# Side-chain substitutions in a minibinder against a bacterial polyketide cyclase family protein

A surface that mixes leucine, valine and phenylalanine with arginine poses a twofold problem: a binder must cover nonpolar groups while accommodating the charges beside them. Such a site was examined on a bacterial protein of the polyketide cyclase/dehydrase and lipid transport family, using a 72-residue minibinder. All structures and binding changes were computed from modelled interfaces, and none was measured.

Target sequence: MYQLASSAVIVDCSRIQAFAYAADLENFGDWFPGVIAIVGQDELSFATVGKTYSETVAVPLRGNRQVLIQVVEVEASRRLVTEGDLPFLLPRMEIEFRDVGPDACEVRWRMCSRSDGALTRHLLLPVAGQLMRRRAERGLGRLKRHLEGKAP

Starting binder: PRSNATIDPARADRIYRRVMDDDEMLEIFYGAVVAYPEDQPVLEESGGEHERFLERYGLSEEELLALLDYLA

In silico complex, binder last:
Amino acid sequence: MYQLASSAVIVDCSRIQAFAYAADLENFGDWFPGVIAIVGQDELSFATVGKTYSETVAVPLRGNRQVLIQVVEVEASRRLVTEGDLPFLLPRMEIEFRDVGPDACEVRWRMCSRSDGALTRHLLLPVAGQLMRRRAERGLGRLKRHLEGKAP
Amino acid sequence: PRSNATIDPARADRIYRRVMDDDEMLEIFYGAVVAYPEDQPVLEESGGEHERFLERYGLSEEELLALLDYLA
Repeated sequence: MYQLASSAVIVDCSRIQAFAYAADLENFGDWFPGVIAIVGQDELSFATVGKTYSETVAVPLRGNRQVLIQVVEVEASRRLVTEGDLPFLLPRMEIEFRDVGPDACEVRWRMCSRSDGALTRHLLLPVAGQLMRRRAERGLGRLKRHLEGKAP
Repeated sequence: PRSNATIDPARADRIYRRVMDDDEMLEIFYGAVVAYPEDQPVLEESGGEHERFLERYGLSEEELLALLDYLA
């Protein structure tokens, strides 16, 4: 598994509040750049292992792409992990929530590629990593402002 | 390699560094990179993004493919 990006932010809200918003992935497009929409595909509640989503991402030159997202790990109010079926990249996204005070938490976003294909390693993975790093920094900033009751 | 054209390695490296440091161009370049393993043409007009990328870096279509071949 190849790490693409990792970023974190301190948010002035409880870990439980942060998880309730950020791990509800139908909110993801409101704060993470490049995501047009993400819609649940089943009747499972958010943050349930096995829940699936259809994610619409903008890919310049290729039009919008649909990515099937599945929740593969949950630790209540602490961790959400998803895996996506985007060809060649095969993203694994991880969001972790850790207490840093009574009304403050660290939200850490991380993305890895499940791909082990040598053909794409030298071009796709470095470019995706740089893109996702920039998106994550901006996205966590928007998430922080939202959770703290500020404008995006 | 997917292109019959070549690109000067120093020029390719300069373009790559410029792209990696420009948010808008990086977004467009990512689209080209995603398609590279699939050998797929640009789908429908994309608001001129393809043309703006080529124009920004003084690239032909063939040189863009050569750039991707060089970097891969």

In the starting model, binder helix 2 lay against a helical stretch of the target from L123 to R138 and reached target F88. The following binder loop ran alongside target L61 and R62. Each variant was compared with the parent sequence, meaning the best design up to that point.

## Helices 1 and 2 and an outlying loop

S60T was evaluated first and was predicted to bind about as strongly as the parent sequence. Neither serine nor threonine at this binder loop position made a steady contact with the target.

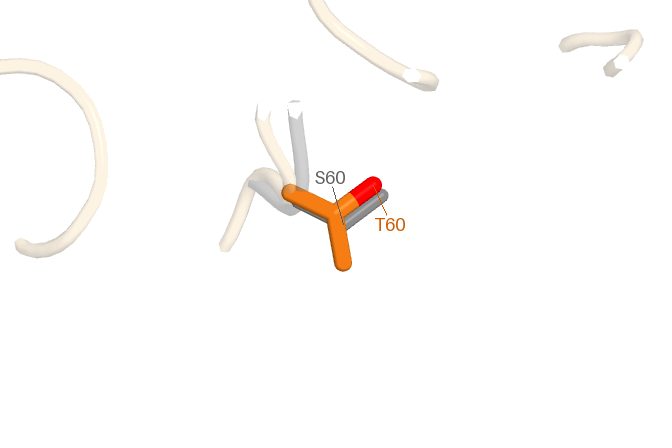
S60T, with no target residue near enough to draw; close-ups show old side chains in gray, new ones in orange and target residues in blue. These views use one predicted model apiece and draw its polar contacts as dashes; only those that persist from model to model count as bonds in the text.

With G31F, predicted target engagement was greatly reduced. The helix 2 glycine had only grazed target V59, P60 and R62. Phenylalanine packed against V59 and P60, while binder L68 lost target L123. The bulky ring may have displaced the binder from a close approach that glycine allowed.

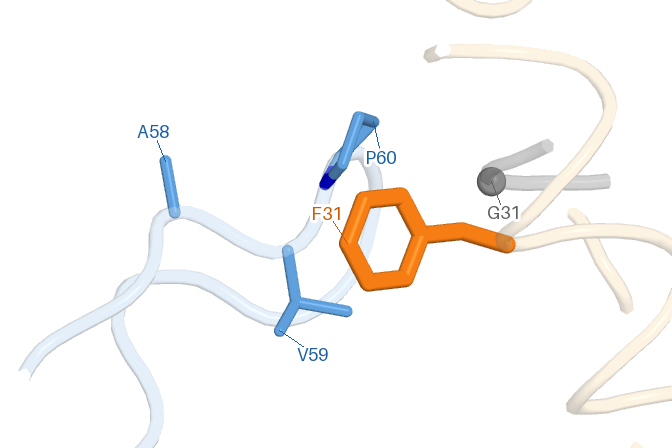
G31F beside target A58, V59 and P60.

M20A pushed predicted binding sharply downward. In helix 1, methionine had packed against target V127 and Q130 and formed backbone hydrogen bonds to Q130 and R134. Alanine kept only the bond to R134. Binder Y16 gained contact with V127 but apparently could not replace the long nonpolar side chain.

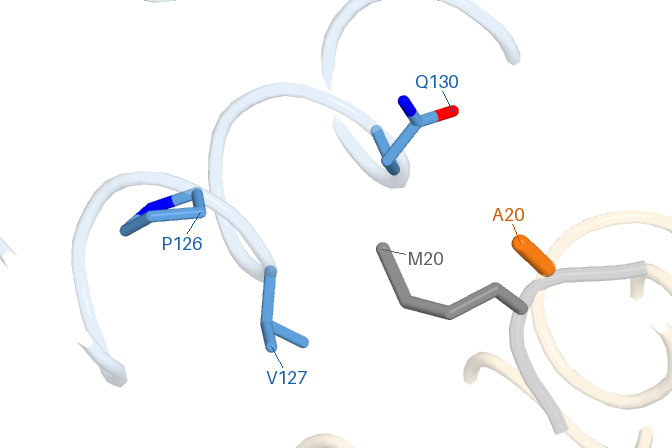
M20A with target P126, V127 and Q130.

The P37M variant was predicted to bind far more strongly and became the parent sequence. The helix 2 proline had contacted only target F88, whereas methionine also reached L119, T120 and L124. Binder V34 gained target V59, although binder E38 lost F88 and L68 lost its packing against L123. Fuller coverage of this largely nonpolar patch probably contributed, as may the removal of a proline from a helix.

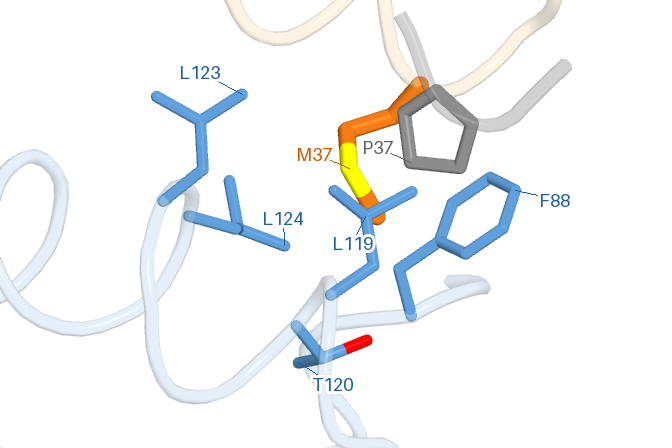
P37M among target F88, L119, T120, L123 and L124.

## The flanks at target L61 and L123

For A32S/L68V, predicted engagement was comparable to that of the parent sequence. Binder position 32, in helix 2, traded a marginal contact with target R62 for one with L61. In helix 4, V68 packed against target L123, which L68 had only brushed, but binder L71 lost that residue. New contacts from binder Y30 to L124 and from V34 and E38 to R62 brought no net benefit.

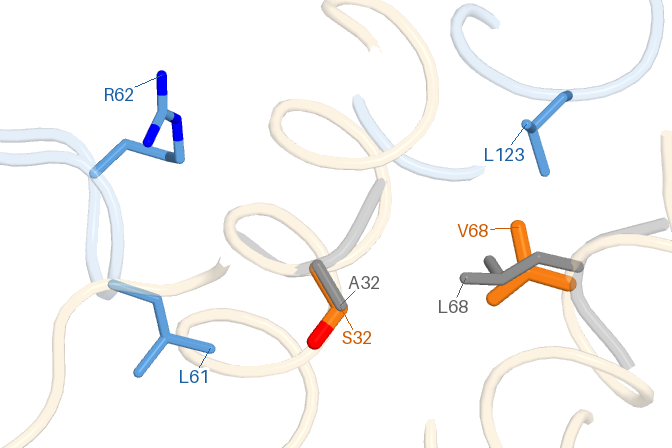
A32S/L68V with target L61, R62 and L123.

E49D/L71Y left predicted binding essentially where it was. The shorter aspartate in helix 3 largely withdrew from target L61, and the tyrosine exchanged leucine's packing against L123 for slight contact with H122 and L123. Binder Y30, V34 and E38 gained the same contacts as in the preceding variant, possibly offsetting these losses.

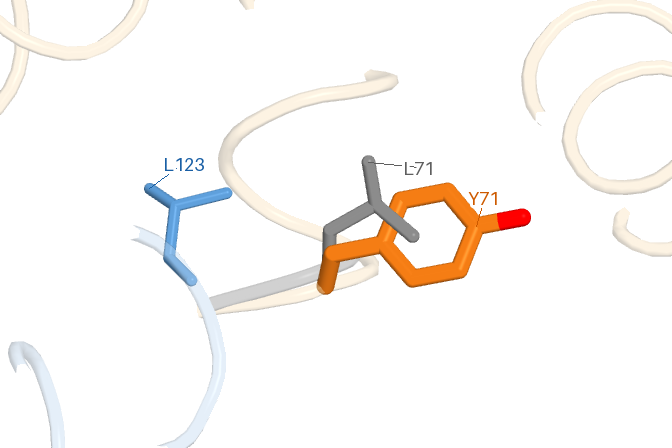
L71Y next to target L123.

The E49R variant was expected to bind about as well as the parent sequence. Glutamate had rested against target L61, and arginine rested against P60. Neither formed a salt bridge, which may explain why reversing the charge mattered little.

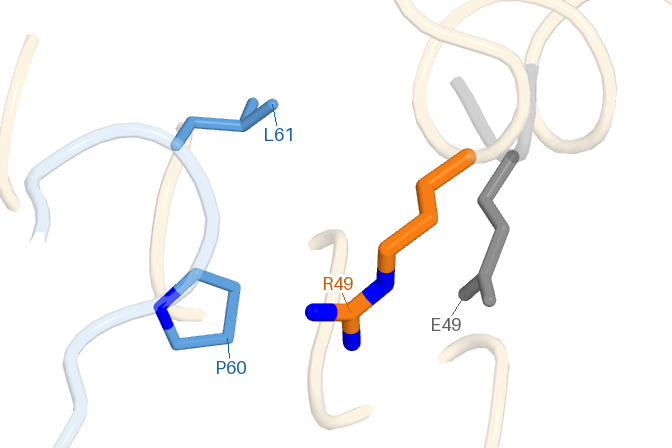
E49R near target P60 and L61.

Modelled engagement with L71V was similarly comparable. The smaller valine retained contact with target L123, and binder A72 also settled against it. This end of helix 4 appeared tolerant of changes in size.

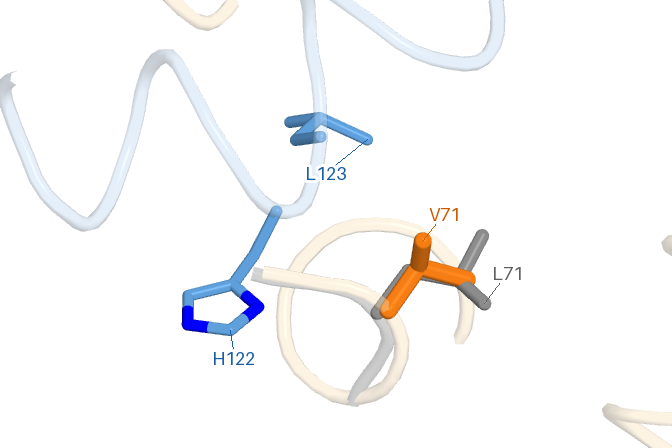
L71V beside target H122 and L123.

## Helix 2 and the arginine rim

M37R moved predicted binding downward. Arginine kept target F88 and L119 and formed a hydrogen bond to T120, but it lost L124, and binder Y36 lost L123. The hydrogen bond probably did not repay the cost of placing a charge among nonpolar side chains.

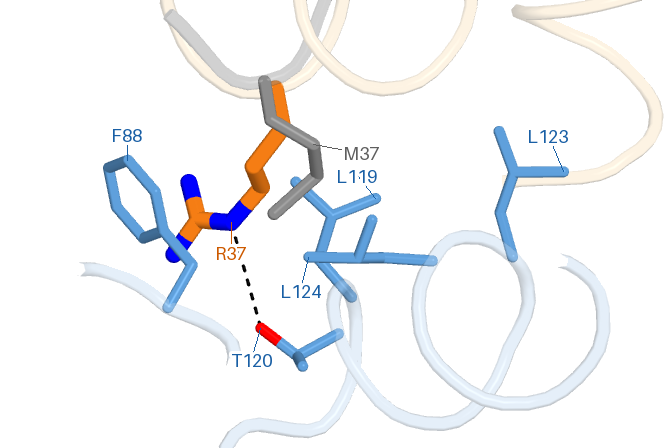
M37R among target F88, L119, T120, L123 and L124.

The E38Q/A72V variant was predicted to bind more weakly than the parent sequence. Glutamine gave up the salt bridge from binder E38 to target R65 and lay against F88, while the terminal valine remained marginal. Binder Y30 gained L124, but V33, V34 and M37 lost V127, V59 and L124, respectively. Both the missing charge and looser helix 2 packing were plausible causes, and the two substitutions were not separated.

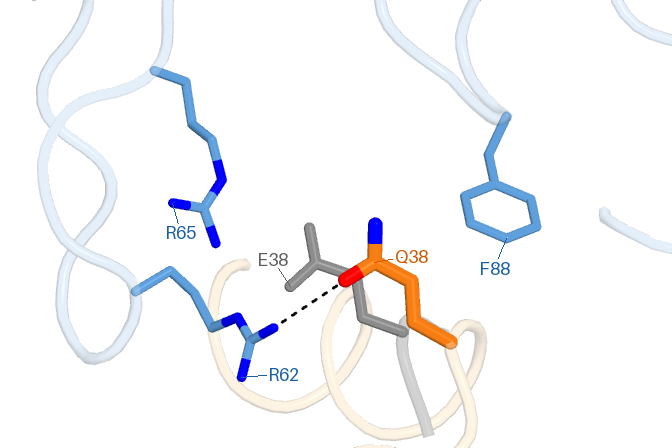
E38Q with target R62, R65 and F88.

Under D21M/E44D, predicted engagement stayed comparable to that of the parent sequence. Binder D21 in helix 1 and E44 in the loop had formed salt bridges with target R134 and R62, respectively, and their replacements made only glancing contact. These ion pairs may have been worth little because water competes for exposed charges.

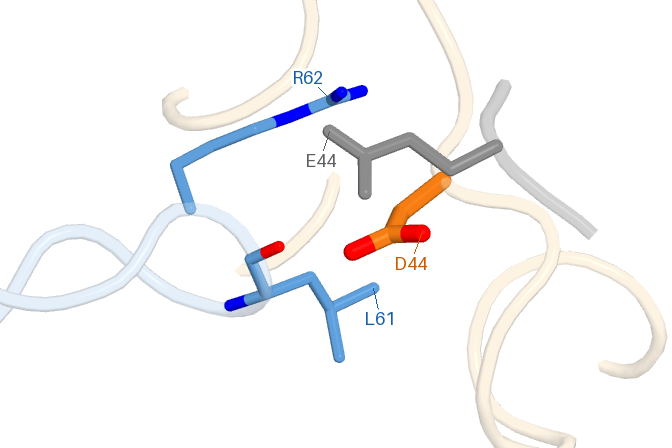
E44D near target L61 and R62.

Y30R/E44D drove predicted binding steeply downward. Binder Y30 had packed against target V127, A128 and L131, and E44 had paired with R62, but the variant could not be placed reliably on the target. Because E44D had been tolerated alongside D21M, Y30R was the likelier cause. It put a positive charge where an aromatic ring had covered nonpolar surface, near target R135.

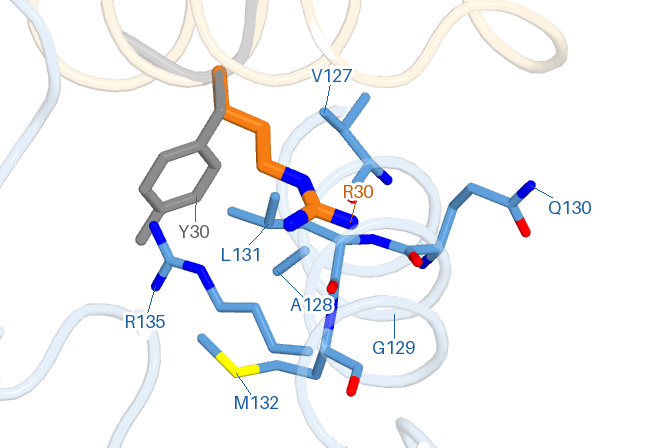
Y30R, laid onto the parent sequence's pose, with target residues including V127, A128, L131 and R135.

## The F88 patch and the binder's periphery

The M37V/A72L variant was predicted to bind more weakly than the parent sequence. Valine kept target F88, L119 and L124 but lost T120, and the terminal leucine packed against L119, which alanine had only brushed. Binder E38 gained F88, while V34 lost V59 and Y36 lost L123. The decline could not be assigned to either substitution.

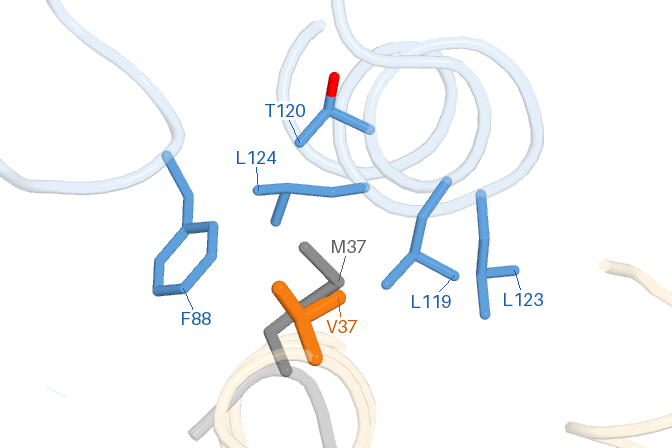
M37V, from M37V/A72L, with target F88, L119, T120, L123 and L124.

With M37V/S60T, predicted engagement improved, and this variant became the parent sequence. Valine packed against only target F88 and L119, and T60 stayed clear of the interface. Binder Y30 gained V59, and E38 gained F88 and a salt bridge to R62. These contacts did not readily explain the improvement, since that bridge had also appeared in neutral variants. Valine was at least compatible with the patch, which suggested that the preceding decline involved A72L.

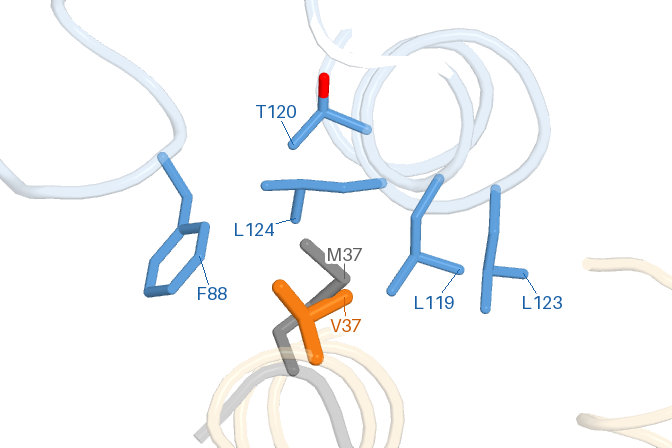
M37V, from M37V/S60T, with target F88, L119, T120, L123 and L124.

E49R, applied to the new parent sequence, had little effect on predicted binding. Arginine packed against target P60, where glutamate had grazed P60 and L61, and binder Y30 lost V59 without evident cost.

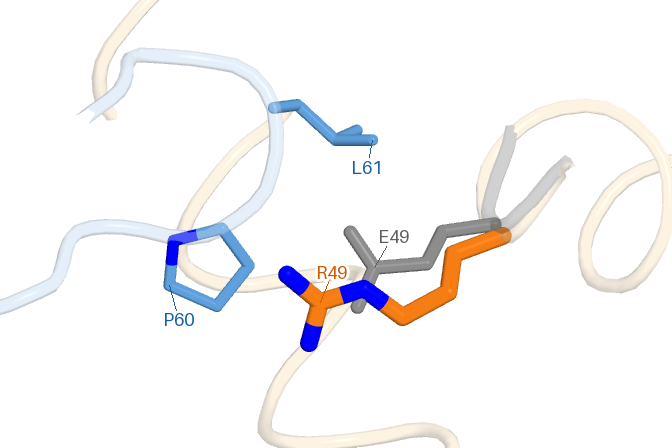
E49R in the new parent sequence, near target P60 and L61.

The V37M/G47L variant was expected to bind about as strongly as the parent sequence. Methionine regained target T120 and L124, while loop position 47 made no steady contact as either residue. Binder Y30 lost V59, and L43 lost its packing against L61. Methionine's longer reach thus gave no net advantage in this combination.

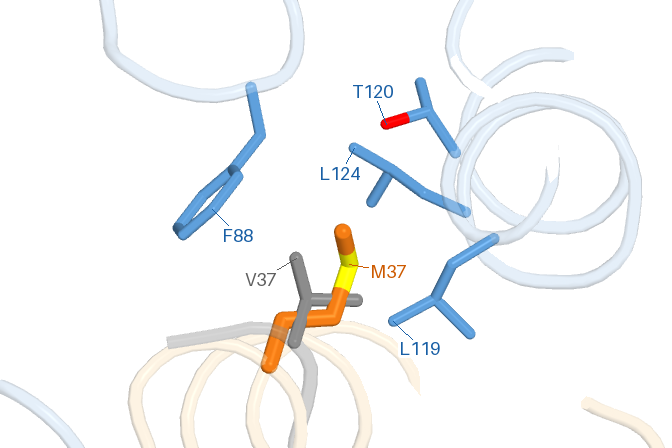
V37M with target F88, L119, T120 and L124.

## The complete interface

The best design carried P37V/S60T relative to the start. It was predicted to bind far more strongly than the starting binder, and its interface was modelled with confidence.

Final binder: PRSNATIDPARADRIYRRVMDDDEMLEIFYGAVVAYVEDQPVLEESGGEHERFLERYGLTEEELLALLDYLA

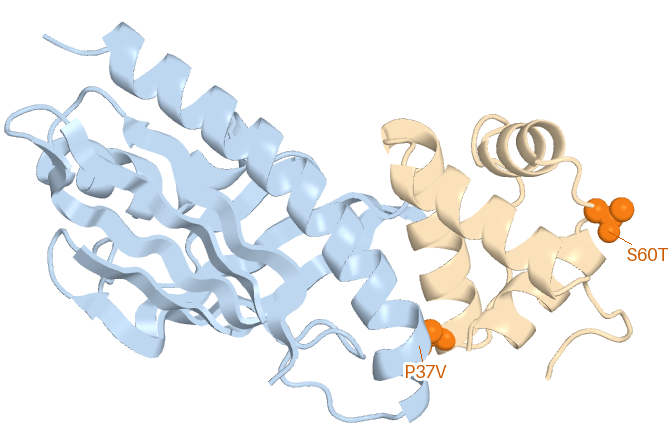
The final complex, with the target in pale blue, the binder in pale orange and side chains that differ from the start as orange spheres.

The predictions favored nonpolar coverage of the target's helical face: a long side chain at binder position 20 against V127 and Q130, and an aromatic ring at position 30 against V127, A128 and L131. At position 37, methionine or valine suited target F88 and L119, whereas proline and arginine fared worse. Binder L26 and V33, and the backbone hydrogen bond from L43 to target L61, also supported the modelled interface but were not varied.

Among the acidic residues, the results tentatively favored keeping binder E38 near target R62 and R65, while the salt bridges from D21 and E44 appeared dispensable. Positions 49, 68 and 71 tolerated the replacements tried. The predictions argued against a bulky ring in place of G31, truncation of M20, and positive charge at position 37 and probably 30. Both variants that enlarged A72 were also predicted to bind more weakly, although each carried another substitution.